Scientist: An exposed phenylalanine sits midway along a helix in this site, with leucines and glutamates around it. The target is a bacterial sucrose phosphatase-like domain-containing protein: MTTLALPSEAARKIRYLLTDVDDTITTGGKLLPETFQALHRLHGAGIQIVPVTGGCAGWCDQIARTWPVAAVIGENGAFHITKDAGNRLIYHRWQEEETQSANQGKILETAFEILAQCPSLQLAKDQSFRLADVAIDYNQDVSRAPQEEVDFALGAFRRAGINAKASSIHINAWIGDFNKAKAARKLLGDKFGLQEQAMHEMVLYAGDAPNDEPMFAFFPNSVGMANIRPHWNSLSHHPAFVTEAESGLGFVEMADALLTAQTEQEGGESIKNSIGKPAKRAGNSVS

The starting design is a 64-residue minibinder: MKLDKRSERLLEVLEQIARYFGYKDSDELLRSVIEDLSNSSDPEENYKLIREKIREFIRDYHSR

In silico complex, binder last:
Amino acid sequence: MTTLALPSEAARKIRYLLTDVDDTITTGGKLLPETFQALHRLHGAGIQIVPVTGGCAGWCDQIARTWPVAAVIGENGAFHITKDAGNRLIYHRWQEEETQSANQGKILETAFEILAQCPSLQLAKDQSFRLADVAIDYNQDVSRAPQEEVDFALGAFRRAGINAKASSIHINAWIGDFNKAKAARKLLGDKFGLQEQAMHEMVLYAGDAPNDEPMFAFFPNSVGMANIRPHWNSLSHHPAFVTEAESGLGFVEMADALLTAQTEQEGGESIKNSIGKPAKRAGNSVS
Amino acid sequence: MKLDKRSERLLEVLEQIARYFGYKDSDELLRSVIEDLSNSSDPEENYKLIREKIREFIRDYHSR
């Protein structure tokens, strides 16, 4: 079974790019020069870029200041950052600041109990830069923890009524009814005035991991970086196509295809360009 | 003084939490815990003491 490429007509309507950061823009924790240039090329073409990340507020602050982006959604939707006319950062929290602080304290109490019982786990070193969530490091600044400790931590959070998901390096835990998709929809409505149909037509989502699944479910125009393929069979909702290159180079491939589709003009609708290679039915995710 | 493995782990977790809360607060908390441990040799009481002090610190810091 083959997957369909994003048609040129759909590509020409895209004015907004929402994108995961880790292993979608970054490559092994690094921002490649080619990928940063692709961000600037998209921006120069008038695409409004909004990174959507589980990363801490400190990381989101630097992205908002130094990347050519319109806004940043951080800590899985706990807040987003915009800039005012004077380039000053404005934080927009999903919950009132006092509520988020109190919730973070509750999560930290549970995280303390988990850490006490799980010697391979560690509080993430970036915790002091987080506004709302708590991150437990199992594979960034520690050797990969045994899966049984990761599973114990996830279960302990859930028993305490705390949302928790594992990325490739952290267990992120939060309290509240927000997620990436809800925060993205709210931002698109509030900042850009988009209603749902415009979101479906004008927004492209880029991601690489199972935690992007709610975004794939909501945004029909979507691209997965090639490193999503090992996760394919665990997803209930898939991106519309998948790049050949992984991570940040996949991001470059996507940007090239999108910009080419938007600049080509030929008699009639003869543009055959697609964003990335037509995604094969990526059920080739054995493992 | 000698601590059982559970208490040693809690002190390691205290150091992690201390980095989150800033240096000055963590030094005073750690010193207070060590002083209390100097007055006890019961491993179970030491474990409970360390645990309670850490929990109280988290709550007090986030209560406002």

How do they meet?

Colleague: Every structure and every verdict on binding here comes from computation, not measurement. The phenylalanine is the target's Phe112, and the binder surrounds it with Leu10, Val13 and Ile17 from helix 1 and Arg51 and Ile54 from helix 3. The binder's Arg9 reaches the target loop just past that helix, while its His62 lies near the helix's other end.

Scientist: In the first trial, would you expect R19V to help the binder engage the target?

Colleague: No, predicted engagement seems unaffected. Neither arginine nor valine at this helix 1 position keeps a lasting contact. Elsewhere, the binder's Gln16 leaves the target's Gln122 and its Arg51 leaves Phe112, at no apparent cost. The starting sequence remains the working design.

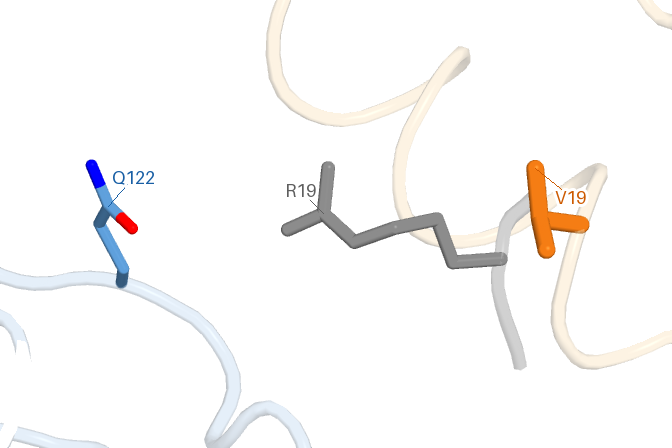
R19V near the target's Gln122, with the old side chain in gray, the new one in orange and target residues in blue. In every panel, a dashed line is a polar contact in that particular model; a bond that most other predictions lack is treated as absent in the text.

Scientist: Does L10A+H62Y make the association less stable?

Colleague: No, it is predicted to become far more stable. In helix 3, His62 rests against the target's Gln104 and Gly105. Tyrosine keeps both, extends to Ser101 and Leu108, and hydrogen-bonds to Gln104. Glycine has no side chain, so it plausibly leaves room for a broad ring. In helix 1, Ala10 retains Leu10's contact with Phe112 but gives up Ala116, and the binder's Tyr47 gains a hydrogen bond to Glu113. The mutations come together, so neither gets sole credit, and both enter the working design.

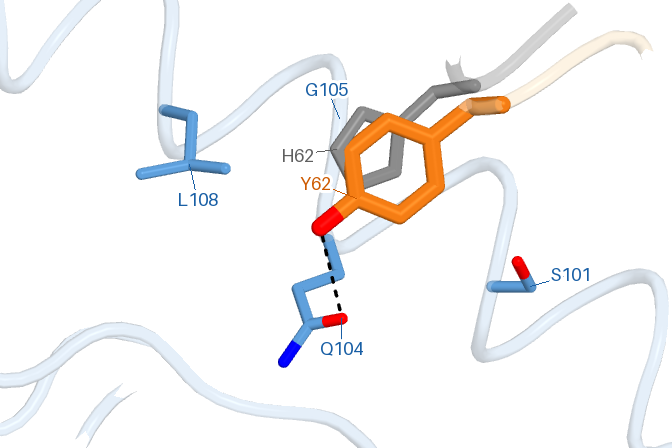
H62Y with the target's Ser101, Gln104, Gly105 and Leu108.

Scientist: Assuming R9Y+Y20H+Y62R were built, would it beat the working design?

Colleague: Probably not; it is predicted to fall far short, and we leave it behind. The variant has no reliable placement on the target, so I can only describe what it replaces. The binder's Arg9 hydrogen-bonds to the backbone of Leu115, Cys118 and Leu121 and lies against Ala116 and Pro119. Arginine can donate to several carbonyls at once, which tyrosine cannot. The binder also loses Tyr20 against Gln127 and Ser128, and Tyr62 over Gly105. Any of these could matter.

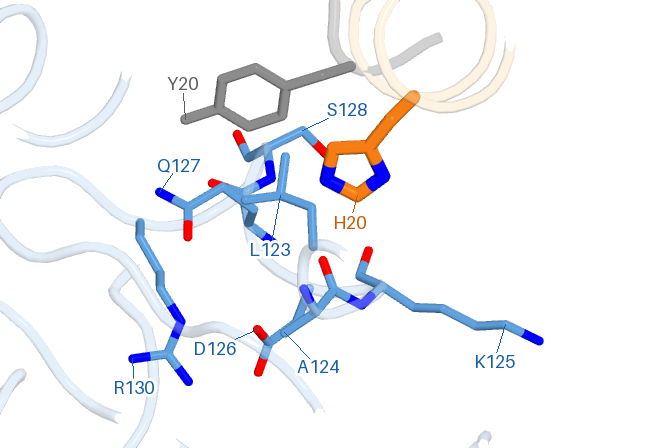
Y20H beside the target's stretch from Leu123 to Ser128, and Arg130.

Scientist: Is it fair to say R9Q+V13L+L14F outperforms the working design?

Colleague: No, it underperforms badly in the prediction and is dropped. In helix 1, the shorter, neutral Gln9 keeps none of arginine's contacts. Leu13 touches the target's Phe112 and Leu115, as valine does, and adds Ala116. Leu14 only grazes Phe112, and Phe14 makes no consistent contact. The binder's Tyr47 also loses its bond to Glu113. I suspect the missing arginine most, though this trial doesn't isolate it.

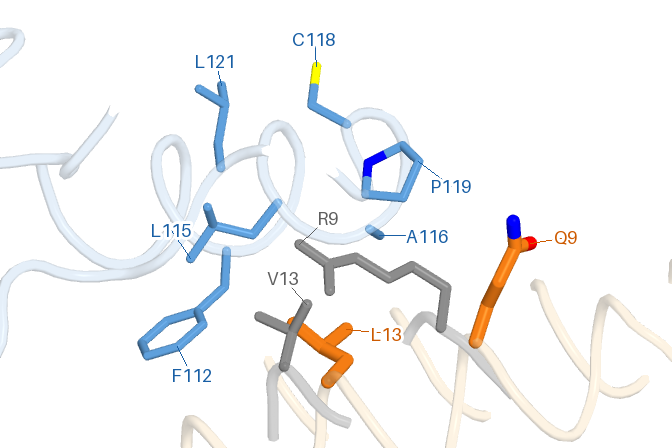
V13L and R9Q with the target's Phe112, Leu115, Ala116, Cys118, Pro119 and Leu121.

Scientist: Would V13W+Y47F+I58V help engagement?

Colleague: No, it should hinder it severely, and the working design stands. With no trustworthy modelled arrangement, the new contacts are unknown. The binder's Val13 fits against Phe112 and Leu115, where tryptophan may be too bulky. In helix 3, Tyr47 touches Ala116 and bonds to Glu113 through a hydroxyl that phenylalanine lacks. Ile58 covers Gly105, Leu108 and Glu109, and valine offers less surface.

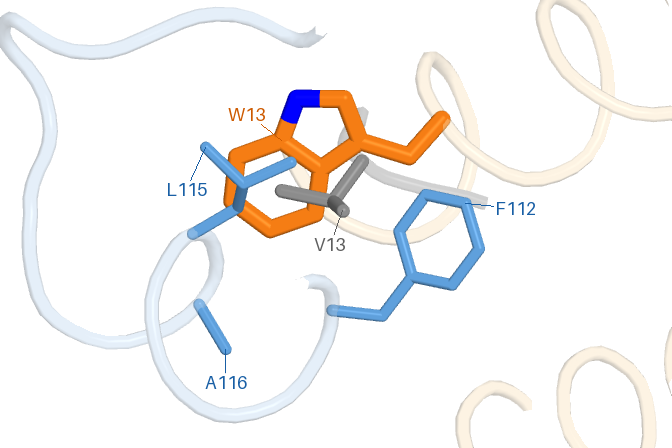
V13W with the target's Phe112, Leu115 and Ala116.

Scientist: Does I54A destabilize the association?

Colleague: No, the predicted association becomes more stable, and Ala54 joins the working design. Both isoleucine and alanine at this helix 3 position touch the target's Phe112. With alanine, the binder's Ile17 also reaches Leu108, although Tyr47 loses its bond to Glu113. My inference is that a small nonpolar side chain lets the binder settle more comfortably around the ring.

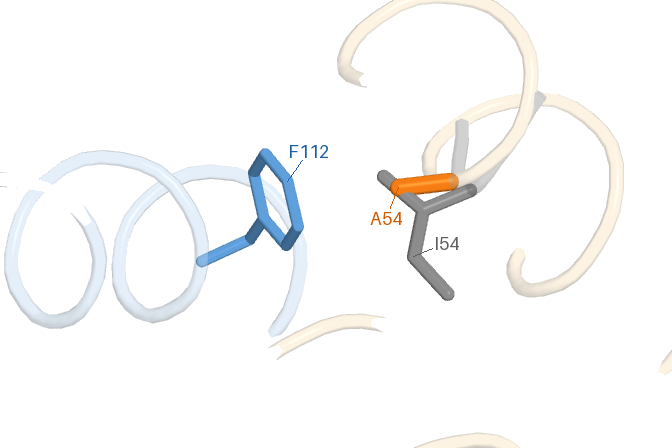
I54A against the target's Phe112.

Scientist: If I58N were built, would it bind better than the working design?

Colleague: Probably not; it is expected to fall short, so Ile58 stays. Asparagine trades isoleucine's coverage of the target's Gly105, Leu108 and Glu109 for a hydrogen bond to the Gly105 backbone. The binder's Tyr47 picks up Glu113 and Ala116, but Ile17 loses Phe112, Arg51 no longer rests against Glu113, and Arg59 loses its salt bridge with Glu109. Nonpolar coverage seems worth more here than the new hydrogen bond.

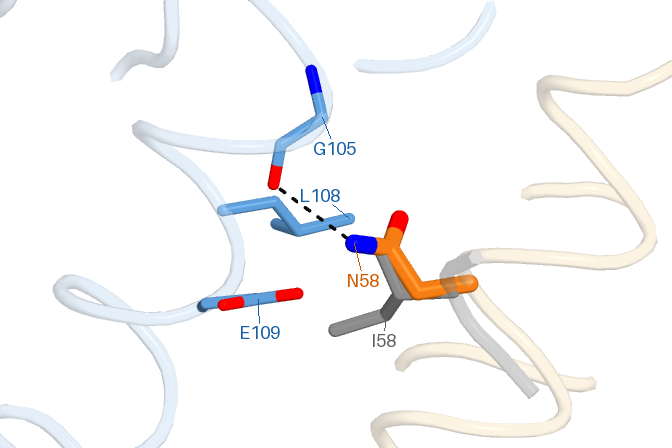
I58N with the target's Gly105, Leu108 and Glu109.

Scientist: Would it be accurate to say Y47Q+A54S outperforms the working design?

Colleague: No, its predicted binding is far weaker, and neither mutation is kept. The binder's Tyr47 only brushes Phe112, Glu113 and Ala116, and glutamine makes no persistent contact. Ser54 still meets Phe112, but puts a hydroxyl against a nonpolar ring, which may be costly. The binder's Arg51 also leaves Phe112, and Arg55 leaves Glu109. I can't divide the loss between the mutations.

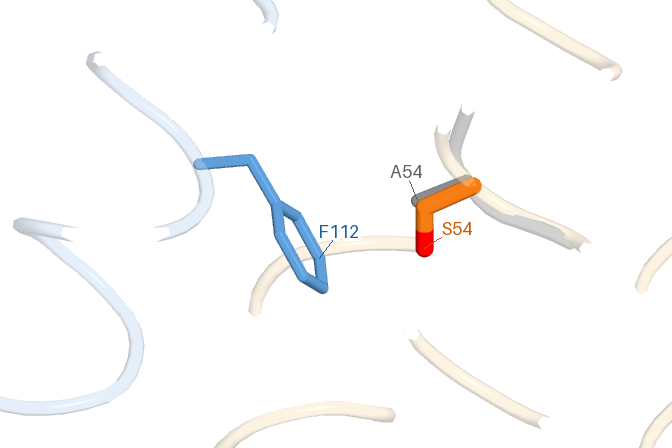
A54S against the target's Phe112.

Scientist: Should R51A help the binder engage?

Colleague: No, computed engagement is about the same, so we retain Arg51. It lies against the target's Phe112 and Glu113, which alanine hardly reaches. Meanwhile the binder's Tyr47 bonds to Glu113 and touches Ala116, perhaps compensating. A residue can sit in the interface and still be replaceable.

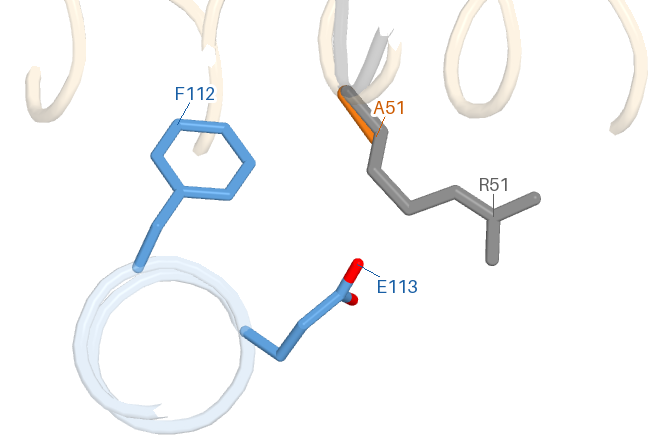
R51A with the target's Phe112 and Glu113.

Scientist: Does R6Q+A10N make the complex less stable?

Colleague: Yes, much less stable in the prediction, and it is set aside. In helix 1, Arg6 skims the target's Ala116, while glutamine hydrogen-bonds to its backbone. Asn10, like alanine, has only slight contact with Phe112 and Ala116. The binder's Arg55 loses Glu109. These small changes don't explain so large a drop, though a polar amide may be unwelcome beside that nonpolar patch.

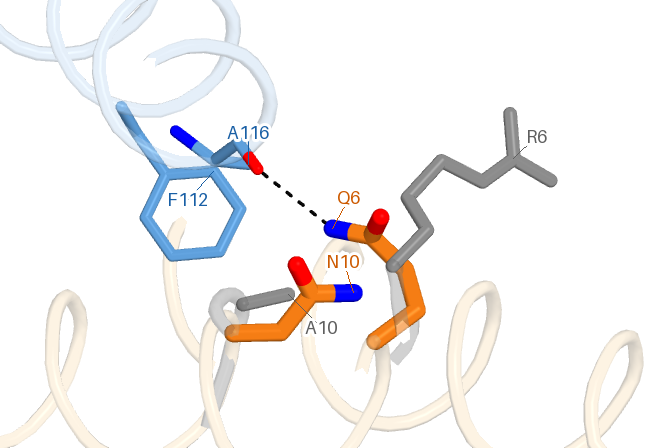
A10N and R6Q with the target's Phe112 and Ala116.

Scientist: Would L14Q+I50L+R59S, if built, beat the working design?

Colleague: Probably not; it is modelled as far worse and goes no further. The binder's Gln14 makes fuller contact with Phe112 than leucine does, while position 50 in helix 3 just grazes the ring as either isoleucine or leucine. Ser59 loses arginine's packing and salt bridge with the target's Glu109, though the binder's Tyr47 gains a bond to Glu113. The lost charge pair is one plausible cause; a polar residue at position 14, perhaps disturbing the binder's core, is another.

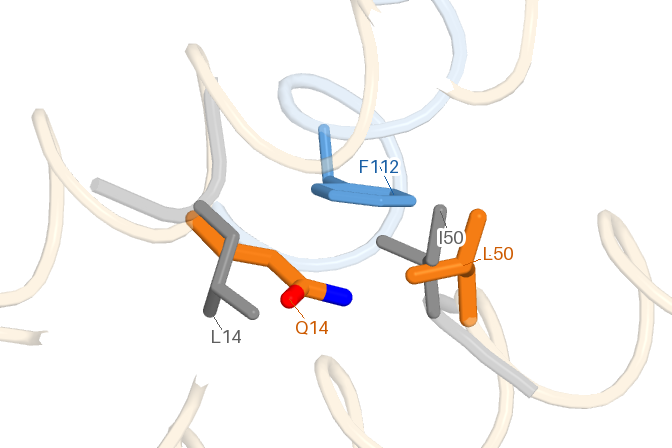
L14Q and I50L near the target's Phe112.

Scientist: Can we say Q16M+F21W+R59V outperforms the working design?

Colleague: No, it is predicted to underperform by a wide margin, so nothing carries forward. In helix 1, Gln16 rests against the target's Leu123 and hydrogen-bonds to its backbone. Methionine cannot replace that bond and touches Gln122 instead. The binder's Phe21 meets Leu108 and Gln127, whereas tryptophan keeps only Leu108. Val59 scarcely reaches Glu109 and forms no salt bridge. Removing Arg59 again accompanies a large loss, but again alongside other mutations.

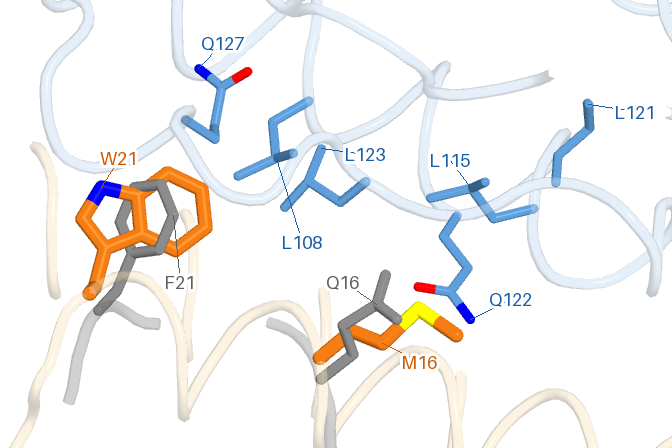
F21W and Q16M with the target's Leu108, Leu115, Leu121, Gln122, Leu123 and Gln127.

Scientist: Would you expect I17A+Y20S+F21L to help engagement?

Colleague: Yes, it should help, and all three enter the working design. Each shrinks a helix 1 side chain. Ala17 gives up isoleucine's contacts with the target's Leu108 and Phe112 and just brushes Leu123. Tyr20 lies against Leu123 and Lys125; serine keeps Leu123 and hydrogen-bonds to its backbone. Leu21 keeps Gln127 but loses Leu108. The binder's Tyr62 swaps its bond to Gln104 for one from its own backbone to Ser101, and Arg51 leaves Phe112. Less bulk may let helix 1 fit the target loop better, but the credit belongs to the set.

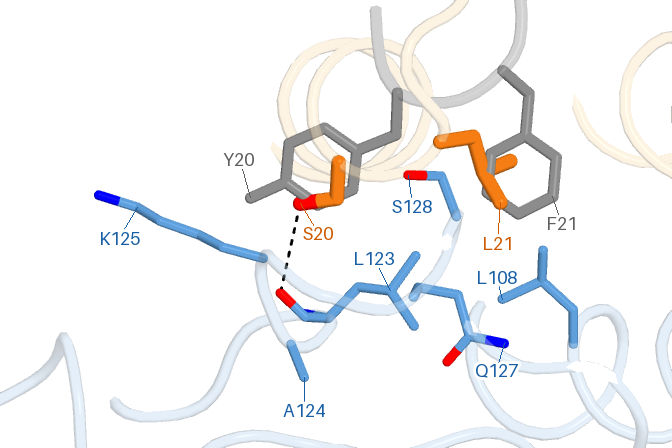
Y20S and F21L with the target's Leu108, Leu123, Ala124, Lys125, Gln127 and Ser128.

Scientist: Does L21M+A54L make the association less stable?

Colleague: Yes, the prediction is far less stable, and we keep Leu21 and Ala54. Met21 adds the target's Leu108 and Leu123 to Gln127, and Leu54 still touches Phe112. The binder's Ala17 and Ile58 also gain Phe112, and Tyr62 regains its bond to Gln104. Yet Gln16 loses Gln122 and Leu123, including the backbone hydrogen bond. The added bulk may displace helix 1, which would fit alanine's advantage over isoleucine at position 54, though methionine could contribute.

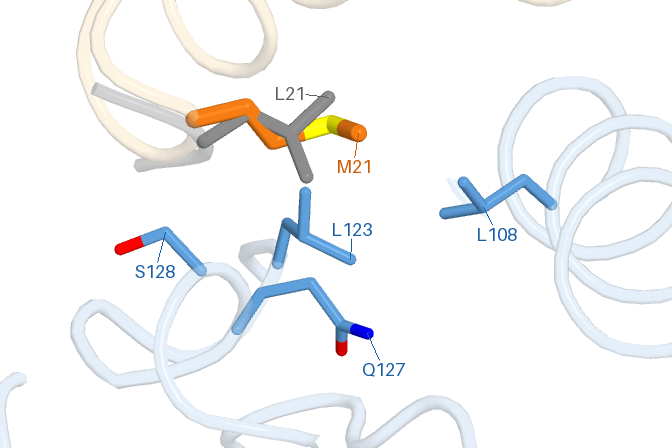
L21M with the target's Leu108, Leu123, Gln127 and Ser128.

Scientist: Assuming E52R were built, would it beat the working design?

Colleague: Probably not; they are predicted to be even, so Glu52 stays. Neither side chain at this helix 3 position holds a contact with the target, which probably explains why reversing the charge matters so little.

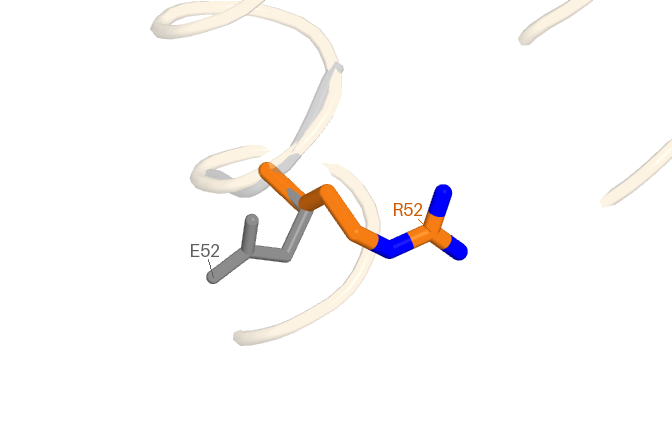
E52R, with no target residue close enough to be drawn.

Scientist: Which design comes out best overall?

Colleague: The one carrying L10A+I17A+Y20S+F21L+I54A+H62Y. It is predicted to bind far better than the start, with a confidently modelled interface: MKLDKRSERALEVLEQAARSLGYKDSDELLRSVIEDLSNSSDPEENYKLIREKAREFIRDYYSR

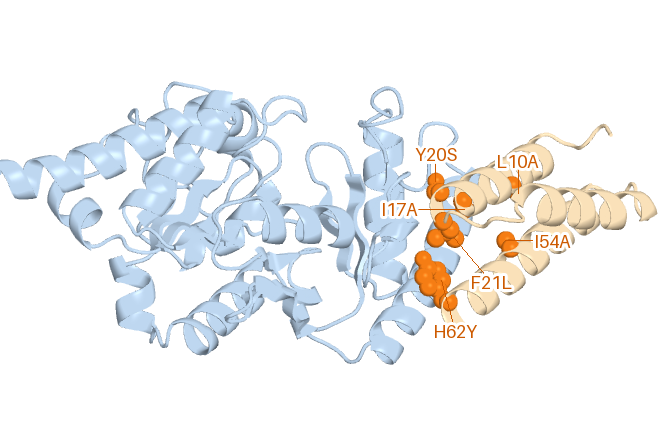
The final complex, with the target in pale blue, the binder in pale orange and side chains that differ from the start as orange spheres.

Scientist: So what does this target want from a binder?

Colleague: The predictions favor modest nonpolar side chains around the target's Phe112, with valine at binder position 13 and alanine at 54. Along the same target helix, they favor Ile58 and Tyr62 covering Gly105 and Leu108. At the adjoining loop, they favor hydrogen bonds to backbone: Arg9 to Leu115, Cys118 and Leu121, and Gln16 and Ser20 to Leu123, with compact residues at binder positions 17 and 21. The target's Glu109 pairs with Arg59, and Glu113 with Arg55 and Arg51, although Arg51 appears replaceable. Binder positions 19 and 52 tolerate the changes tried.

The predictions argue against asparagine at position 58 and extra bulk at 54. Less certainly, because those mutations come in groups, they discourage enlarging position 13, putting polar residues beside Phe112, or giving up Arg9, Gln16 or Arg59.